Student: This site on a DNA methylase from Lactobacillales mixes exposed backbone, which needs hydrogen-bond partners, with nonpolar and aromatic side chains that favor being covered. How can a small protein satisfy both?

The target sequence is: MDLVRQHRLSSKREATNELAVTPWKFGFYHELAELSIIVPRVSSESRTYVPMGFIEDDTIVSDSAMVIYNAPIWLLGILESKMHMVWLRSIGGKLKTDYRYSAGLVYNTFPIPELSESRKSMLEEAVFEMLDVREEEGGTFAELYGGANKPMNERLRQAHEKIDGIVERAYQQKPFESDEERLSVLLNLYKEMTEKEVK

The starting 81-residue minibinder is: QVTPYRSVPVSIGGFTWWLLYEYSEEDEGLTEEELKRKALEQLEEEKEEIEEEIESGNDSPQTLLQLYILLLVIERLIASI

Predicted complex (target, then binder):
């Protein structure tokens, strides 16, 4: 990551703080529109994590990507977590007729835990650390995130595991032992939701 | 070519669903409840697409099972909003 990108991320932190002071006025979104999450609609099934990131609002993106406007930094941590990856692979990845289905279907059905301000701050720092690792290690996403025949970059894997640790504690206290357990917790939220409504 | 998405939160039982809707300038004046309705319309459209895919007869038994699970998930979410 070059010095310009690092400076912009620092400036965005200041803009985020300013928005927290005046939350009722989304008129500040012209400044915050510099920070949007890009999510690829197509990704390799062999990767543990789908590489997502921030872009500026005037960046030209292909129509094979989804852009989430005015996204907070901690939200990238949630979307890059194993909790979200297991949901994507279970709900979205199996609907494949051509690898081009709506990420909105996966995103819209994903339960995001309510986070304390302290946990949001920890998650944001972990996300910045992960983004810094991407920049420092360099190379393409294919080189960093690996695939069937190549392991994920070790520093990057460790940065993602730190994000996972923070996110997973918001879903349950004990560590997850498998992706099957992660999916089970997410599906059980839907079971409990319906039972409460019926009652 | 690029669709700008905004989210409206729906909180249930300590969790939040951030429902995407296609943003336009007309949405600046909408209340949170009106934005939820807009997001619900998009969820209903997604549900209809799933139902059409199931009815197409073009999917394997394994894919059909996954489509039914997704249909159940989306129906429960719509019913809870």

Tutor: It begins with two strands pairing with target backbone and two helices packing nearby. All structures here are modeled, so every effect on binding is a prediction, not a measurement. Each candidate is made from the best design so far, the template, and compared with it.

Student: What happens with L70->I? That leucine, in the binder's second helix, touches target I91, L95 and L105.

Tutor: Predicted binding is stronger, and this becomes the template. Isoleucine keeps only the contact with target I91, so the contacts don't explain the gain.

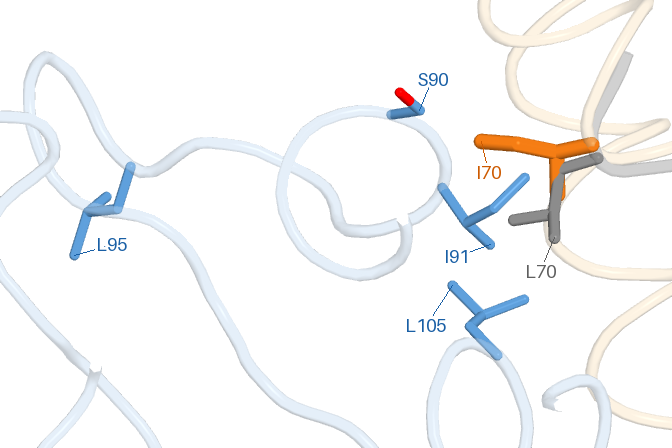
L70->I, with the old side chain gray, the new one orange, and target S90, I91, L95 and L105 blue. Dashes in these pictures mark polar contacts in a single prediction; some don't hold up in repeat predictions, and the text doesn't count them.

Student: And Y5->W/L20->H? In the first strand, binder Y5 touches target M66 and A103 and pairs with the backbone of V67 and Y69. In the second, binder L20 lies against target I68, A103 and Y107, its backbone bonded to N108.

Tutor: The pair makes predicted binding much weaker. Binder W5 loses target M66 and the V67 pairing, while H20 keeps leucine's partners and adds M66. Disturbed strand pairing or a polar ring in nonpolar surroundings could be responsible.

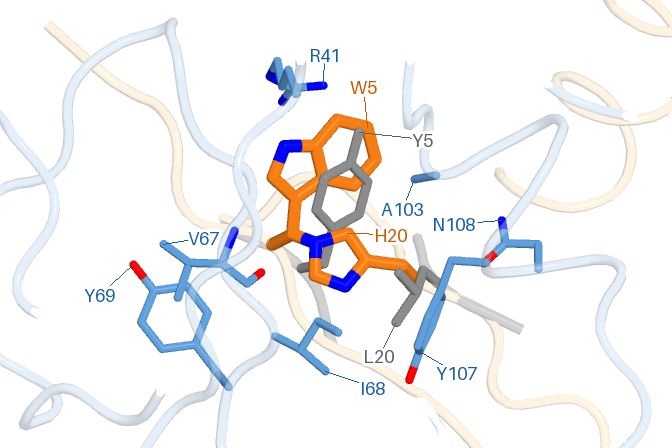
Y5->W/L20->H with target V67, I68, Y69, A103 and Y107.

Student: What about I12->F, where the first strand rests on target M193?

Tutor: Predicted binding is much weaker. The ring meets target E197 instead, and although contacts appear elsewhere, the second helix loses some with target W87, T109 and Y190. The extra bulk may disturb neighboring packing.

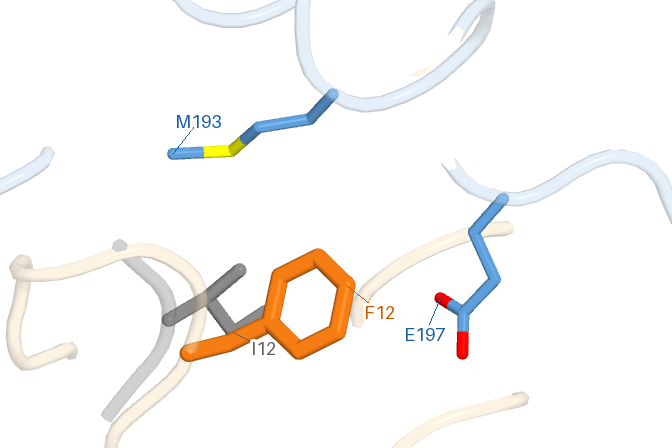
I12->F beside target M193 and E197.

Student: How does S7->Q/L35->A/A79->E fare? Binder S7 in the first strand and L35 in the first helix have no stable target partners, and A79 in the second helix grazes target E197.

Tutor: It gives stronger predicted binding, and all three substitutions enter the template. Binder Q7 hydrogen-bonds to target Y107, while A35 and E79 make no lasting contact. Glutamine's longer reach is a plausible cause, though this candidate doesn't isolate it.

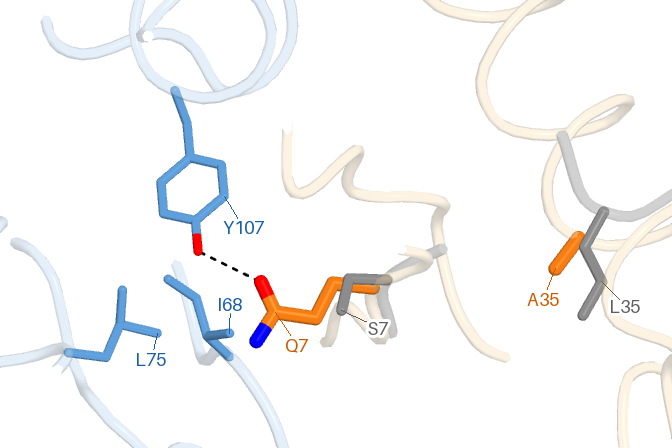
S7->Q/L35->A, with target I68, L75 and Y107.

Student: Consider W17->L/V73->T. Binder W17, in the second strand, touches target T109, P111, Y190 and M193, hydrogen-bonding to Y190 and the T109 backbone. Binder V73, in the second helix, meets target W87, T109 and Y190.

Tutor: Binding is predicted to be much weaker, and the pose shifts. Binder L17 retains only target M193, and T73 only Y190. Leucine lacks tryptophan's broad ring and NH donor, while threonine puts a hydroxyl in a largely nonpolar patch. Either could hurt.

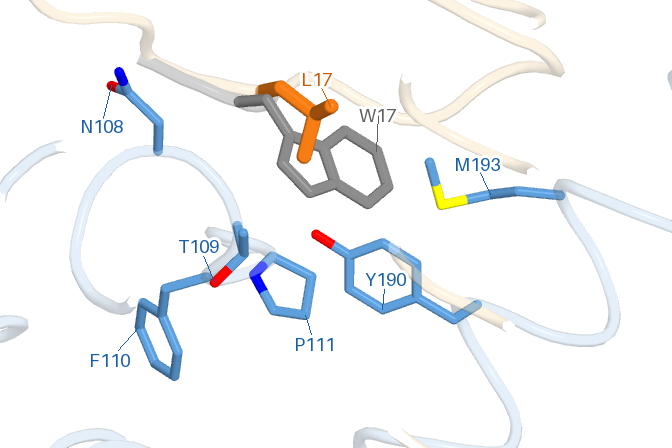
W17->L among target T109, P111, Y190 and M193.

Student: What does I12->F do on the present template, where isoleucine still touches target M193?

Tutor: Predicted binding comes out weaker. Phenylalanine keeps that contact, but binder L43 loses target G104. The ring may fit less comfortably, though the contacts say little about why.

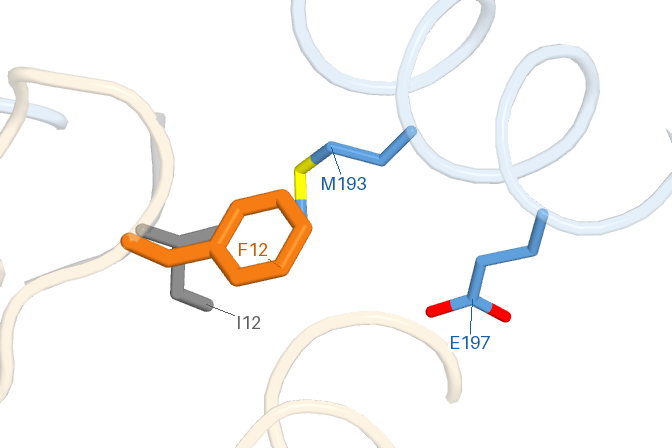
I12->F near target M193 and E197.

Student: And I12->F/D27->T/L30->F, which adds substitutions at two binder loop positions lacking steady target contact?

Tutor: Again the prediction is weaker binding. The loop residues stay uninvolved, binder F12 touches target E192 and M193, and binder W17 loses its hydrogen bond to target Y190, though other bonds form. Every F12 candidate falls behind, suggesting a poor fit for the ring.

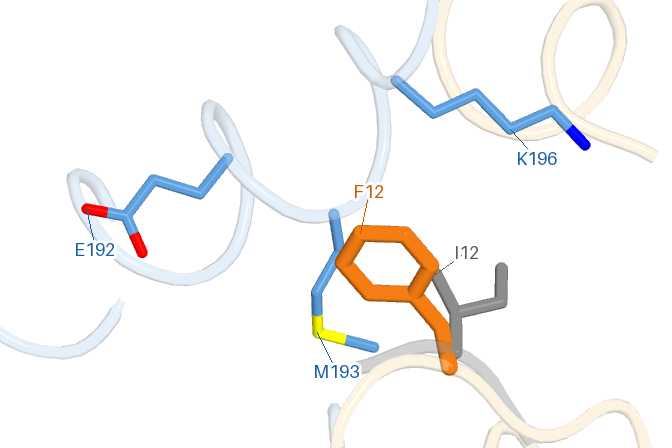
I12->F with target E192, M193 and K196.

Student: What about S80->G, at the end of the second helix? The serine only brushes target M193 and K199.

Tutor: That leaves predicted binding weaker. Glycine still grazes target M193, and binder L43 loses target G104. Glycine's flexibility may fray the helix end, which could matter even with little direct contact.

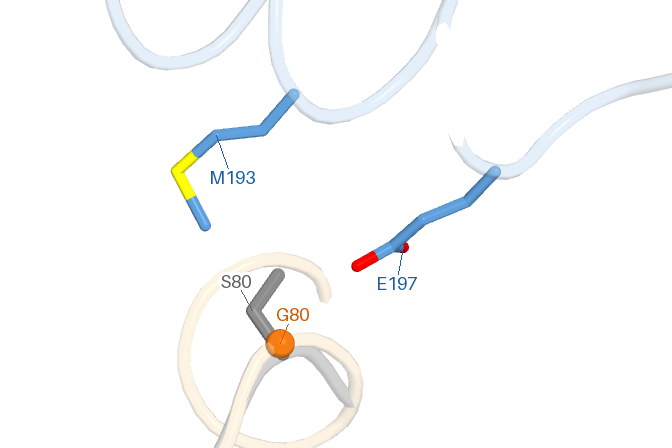
S80->G beside target M193 and E197.

Student: And G14->R? This glycine, in the loop between the binder's strands, makes a backbone hydrogen bond with target E114.

Tutor: Predicted binding is far weaker. The binder cannot be placed reliably, so its new contacts are unknown. Arginine near glutamate sounds attractive, but the turn may need backbone angles that glycine adopts most easily.

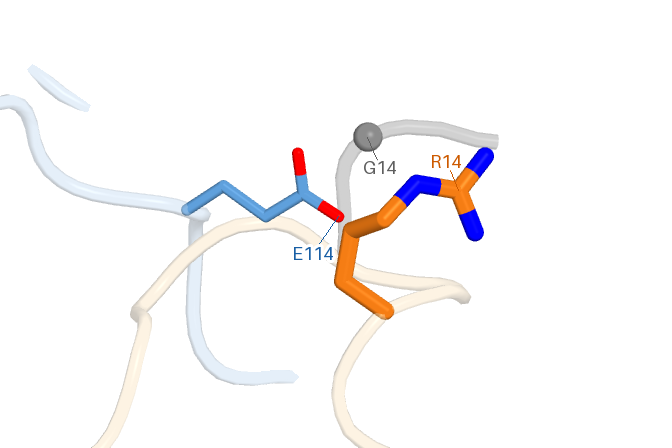
G14->R near target E114, with the variant laid onto the template's pose.

Student: What follows from L19->H/E46->D/E79->F? Binder L19, in the second strand, touches target N108. Binder E46, in the first helix, hydrogen-bonds to target S102 and touches G104 and L105, while binder E79 has no steady partner.

Tutor: Much weaker predicted binding. Binder H19 still meets target N108, and F79 finds no partner. Binder D46 keeps target G104 and bonds to N108, but gives up S102 and L105. Aspartate may be too short, although the other substitutions could contribute.

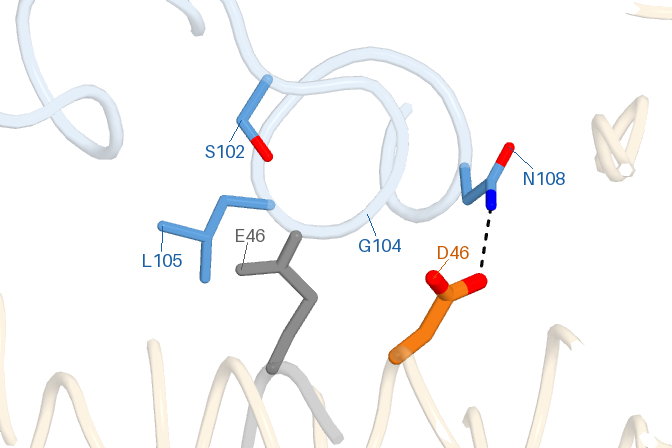
E46->D with target S102, G104, L105 and N108.

Student: How about Q66->F in the second helix? The glutamine hydrogen-bonds to the backbone of target S90.

Tutor: Here predicted binding is much weaker. The ring settles against target W87, I91 and L187 but cannot make that bond, and binder W17 loses both its packing and its bond with target Y190. New nonpolar contact apparently comes at the expense of the existing fit.

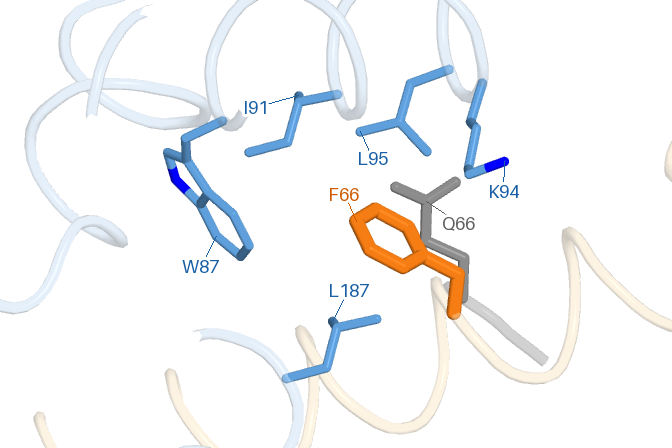
Q66->F among target W87, I91 and L187, with the old binder laid onto the new pose.

Student: And T16->G/S80->A? Binder T16, in the second strand, pairs with the backbone of target I112, and S80 skims target M193 and K199.

Tutor: Together they make predicted binding far weaker. Binder G16 keeps the pairing, A80 skims target M193 and E197, and binder R6 loses target Y69. Threonine favors strands much more than glycine does, so a floppier strand is plausible, though alanine's share is unknown.

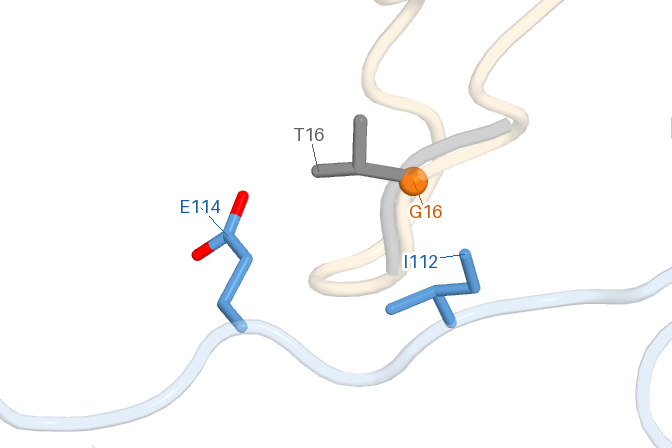
T16->G beside target I112 and E114.

Student: What of S56->E/L71->I, in the first and second helices? Neither old residue has a steady target contact.

Tutor: Predicted binding becomes stronger, and both join the template. Neither new residue has a steady contact either. Elsewhere, binder Q62 gains bonds to the backbone of target S90 and G92, and binder L65 meets target I91. Binder I12, Q66 and I70 lose their respective contacts with target M193, S90 and I91. The second helix may seat differently, an indirect effect attributable to neither substitution alone.

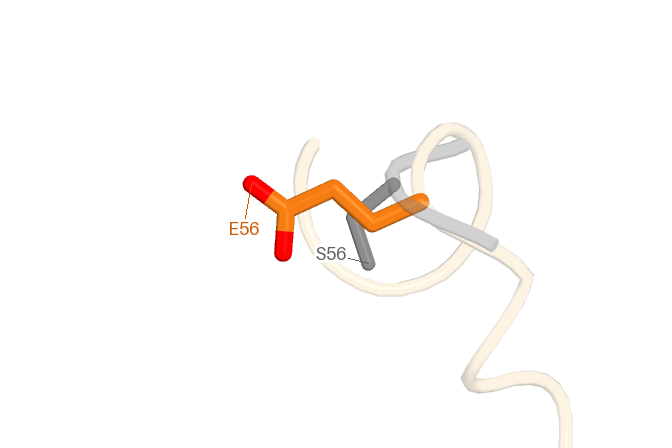
S56->E, with no target residue close enough to draw.

Student: How does P4->N/S11->A/E46->Y do? In the first strand, binder P4 rests on target Y69 and S11 grazes target E114. Binder E46 bonds to target S102 and touches L105.

Tutor: Its predicted binding is much weaker. Binder N4 adds a hydrogen bond to target Y69, A11 has no stable partner, and Y46 touches only target G104. Binder G14 also loses its bond to target E114. Both replacements of binder E46 sacrifice target S102 and L105, hinting that glutamate suits this spot, but neither occurs alone.

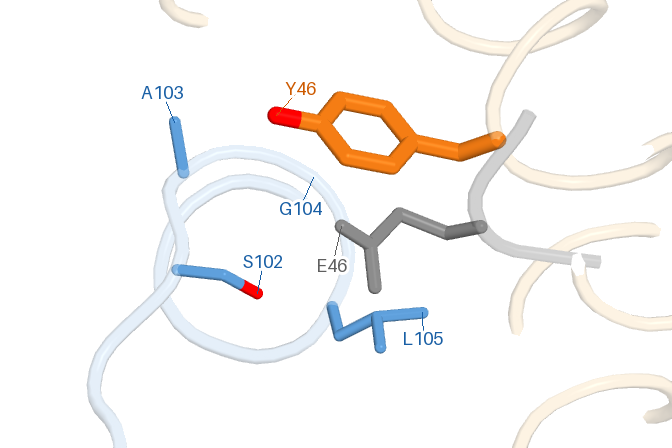
E46->Y with target S102, A103, G104 and L105.

Student: And T3->V/Q7->A in the first strand? Binder T3 hydrogen-bonds to target R41 and pairs with the backbone of A65 and V67, while binder Q7 bonds to target Y107.

Tutor: The result is much weaker predicted binding. Valine keeps only the pairing with target V67, and alanine merely brushes target I68, L75 and Y107. Binder G14 and F15 lose contacts too. Removing the hydroxyl and amide probably costs useful hydrogen bonds, in unknown proportions.

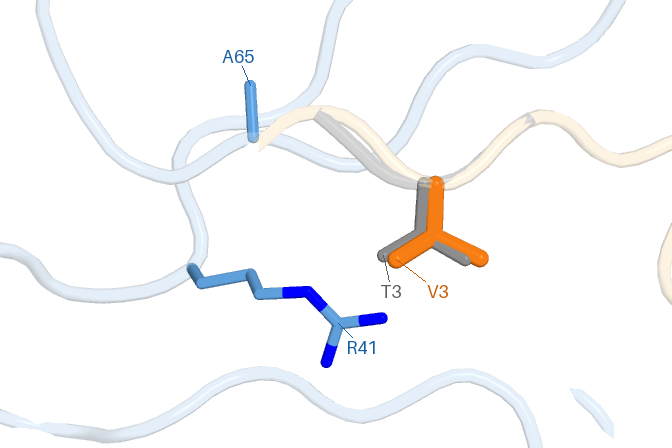
T3->V beside target R41 and A65.

Student: What about L20->W alone? The leucine sits against target I68, A103 and Y107, with its backbone bonded to N108.

Tutor: Predicted binding is far weaker. Tryptophan keeps all those partners and adds target V39 and M66, so lost contacts aren't the explanation. With the histidine candidate, this suggests that the space suits leucine's shape better than a rigid ring.

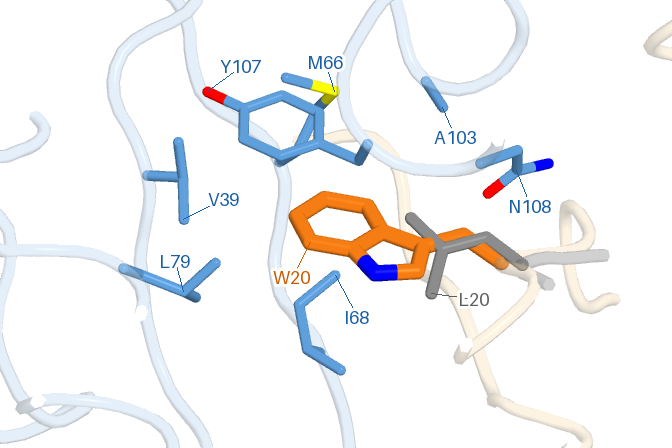
L20->W among target V39, M66, I68, A103 and Y107.

Student: And L19->H/L20->H, replacing that same leucine and its neighbor, which lies against target N108?

Tutor: Much weaker binding is predicted, with no trustworthy pose from which to read contacts. Adjacent polar rings may undermine the second strand's packing.

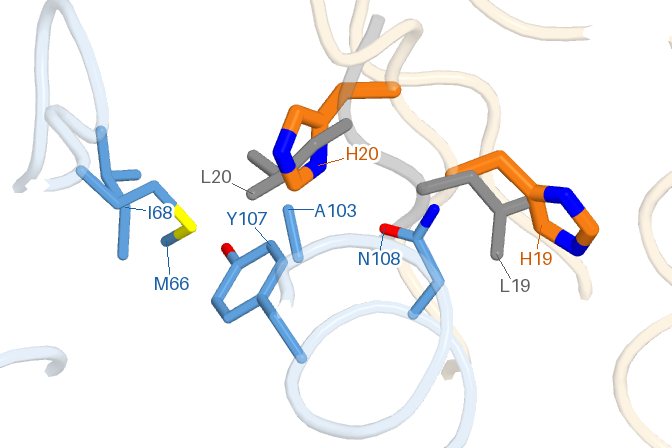
L19->H/L20->H with target M66, I68, A103, Y107 and N108.

Student: Which design is best overall?

Tutor: The template carrying S7->Q/L35->A/S56->E/L70->I/L71->I/A79->E. Its predicted binding is much stronger than the starting design's, and its interface is modeled with confidence.

Its sequence is: QVTPYRQVPVSIGGFTWWLLYEYSEEDEGLTEEEAKRKALEQLEEEKEEIEEEIEEGNDSPQTLLQLYIIILVIERLIESI

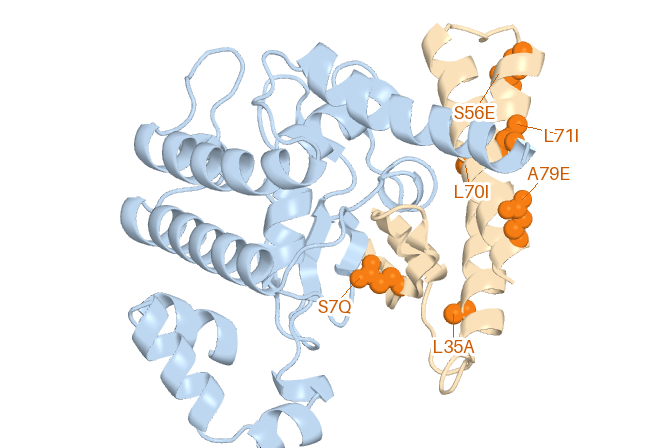
The whole final complex, with the target pale blue, the binder pale orange, and side chains that differ from the start as orange spheres.

Student: So what does this target want from a binder?

Tutor: The predictions favor backbone pairing along target A65, V67 and Y69, and at I112 and E114. On the binder, they favor glycine at turn position 14 and probably a strand-forming residue like T16. Binder F15 and W17 supply aromatic surfaces around target P111, with W17 also hydrogen-bonding, while aliphatic L20 fits against target I68, A103 and Y107.

Polar side chains of suitable reach appear useful at binder T3, Q7 and E46, which meet target R41, Y107 and S102 respectively, though that evidence comes from combined substitutions. In the second helix, binder Q62 and Q66 offer amides to the target backbone from S90 to G92, while nonpolar L65, I69 and V73 together cover target W87, I91 and Y190.

The predictions disfavor the rings tried at binder positions 12, 20 and 66, arginine at 14 and glycine at 80. They favor keeping backbone shape and hydrogen bonds intact over adding bulk to touch more of the target.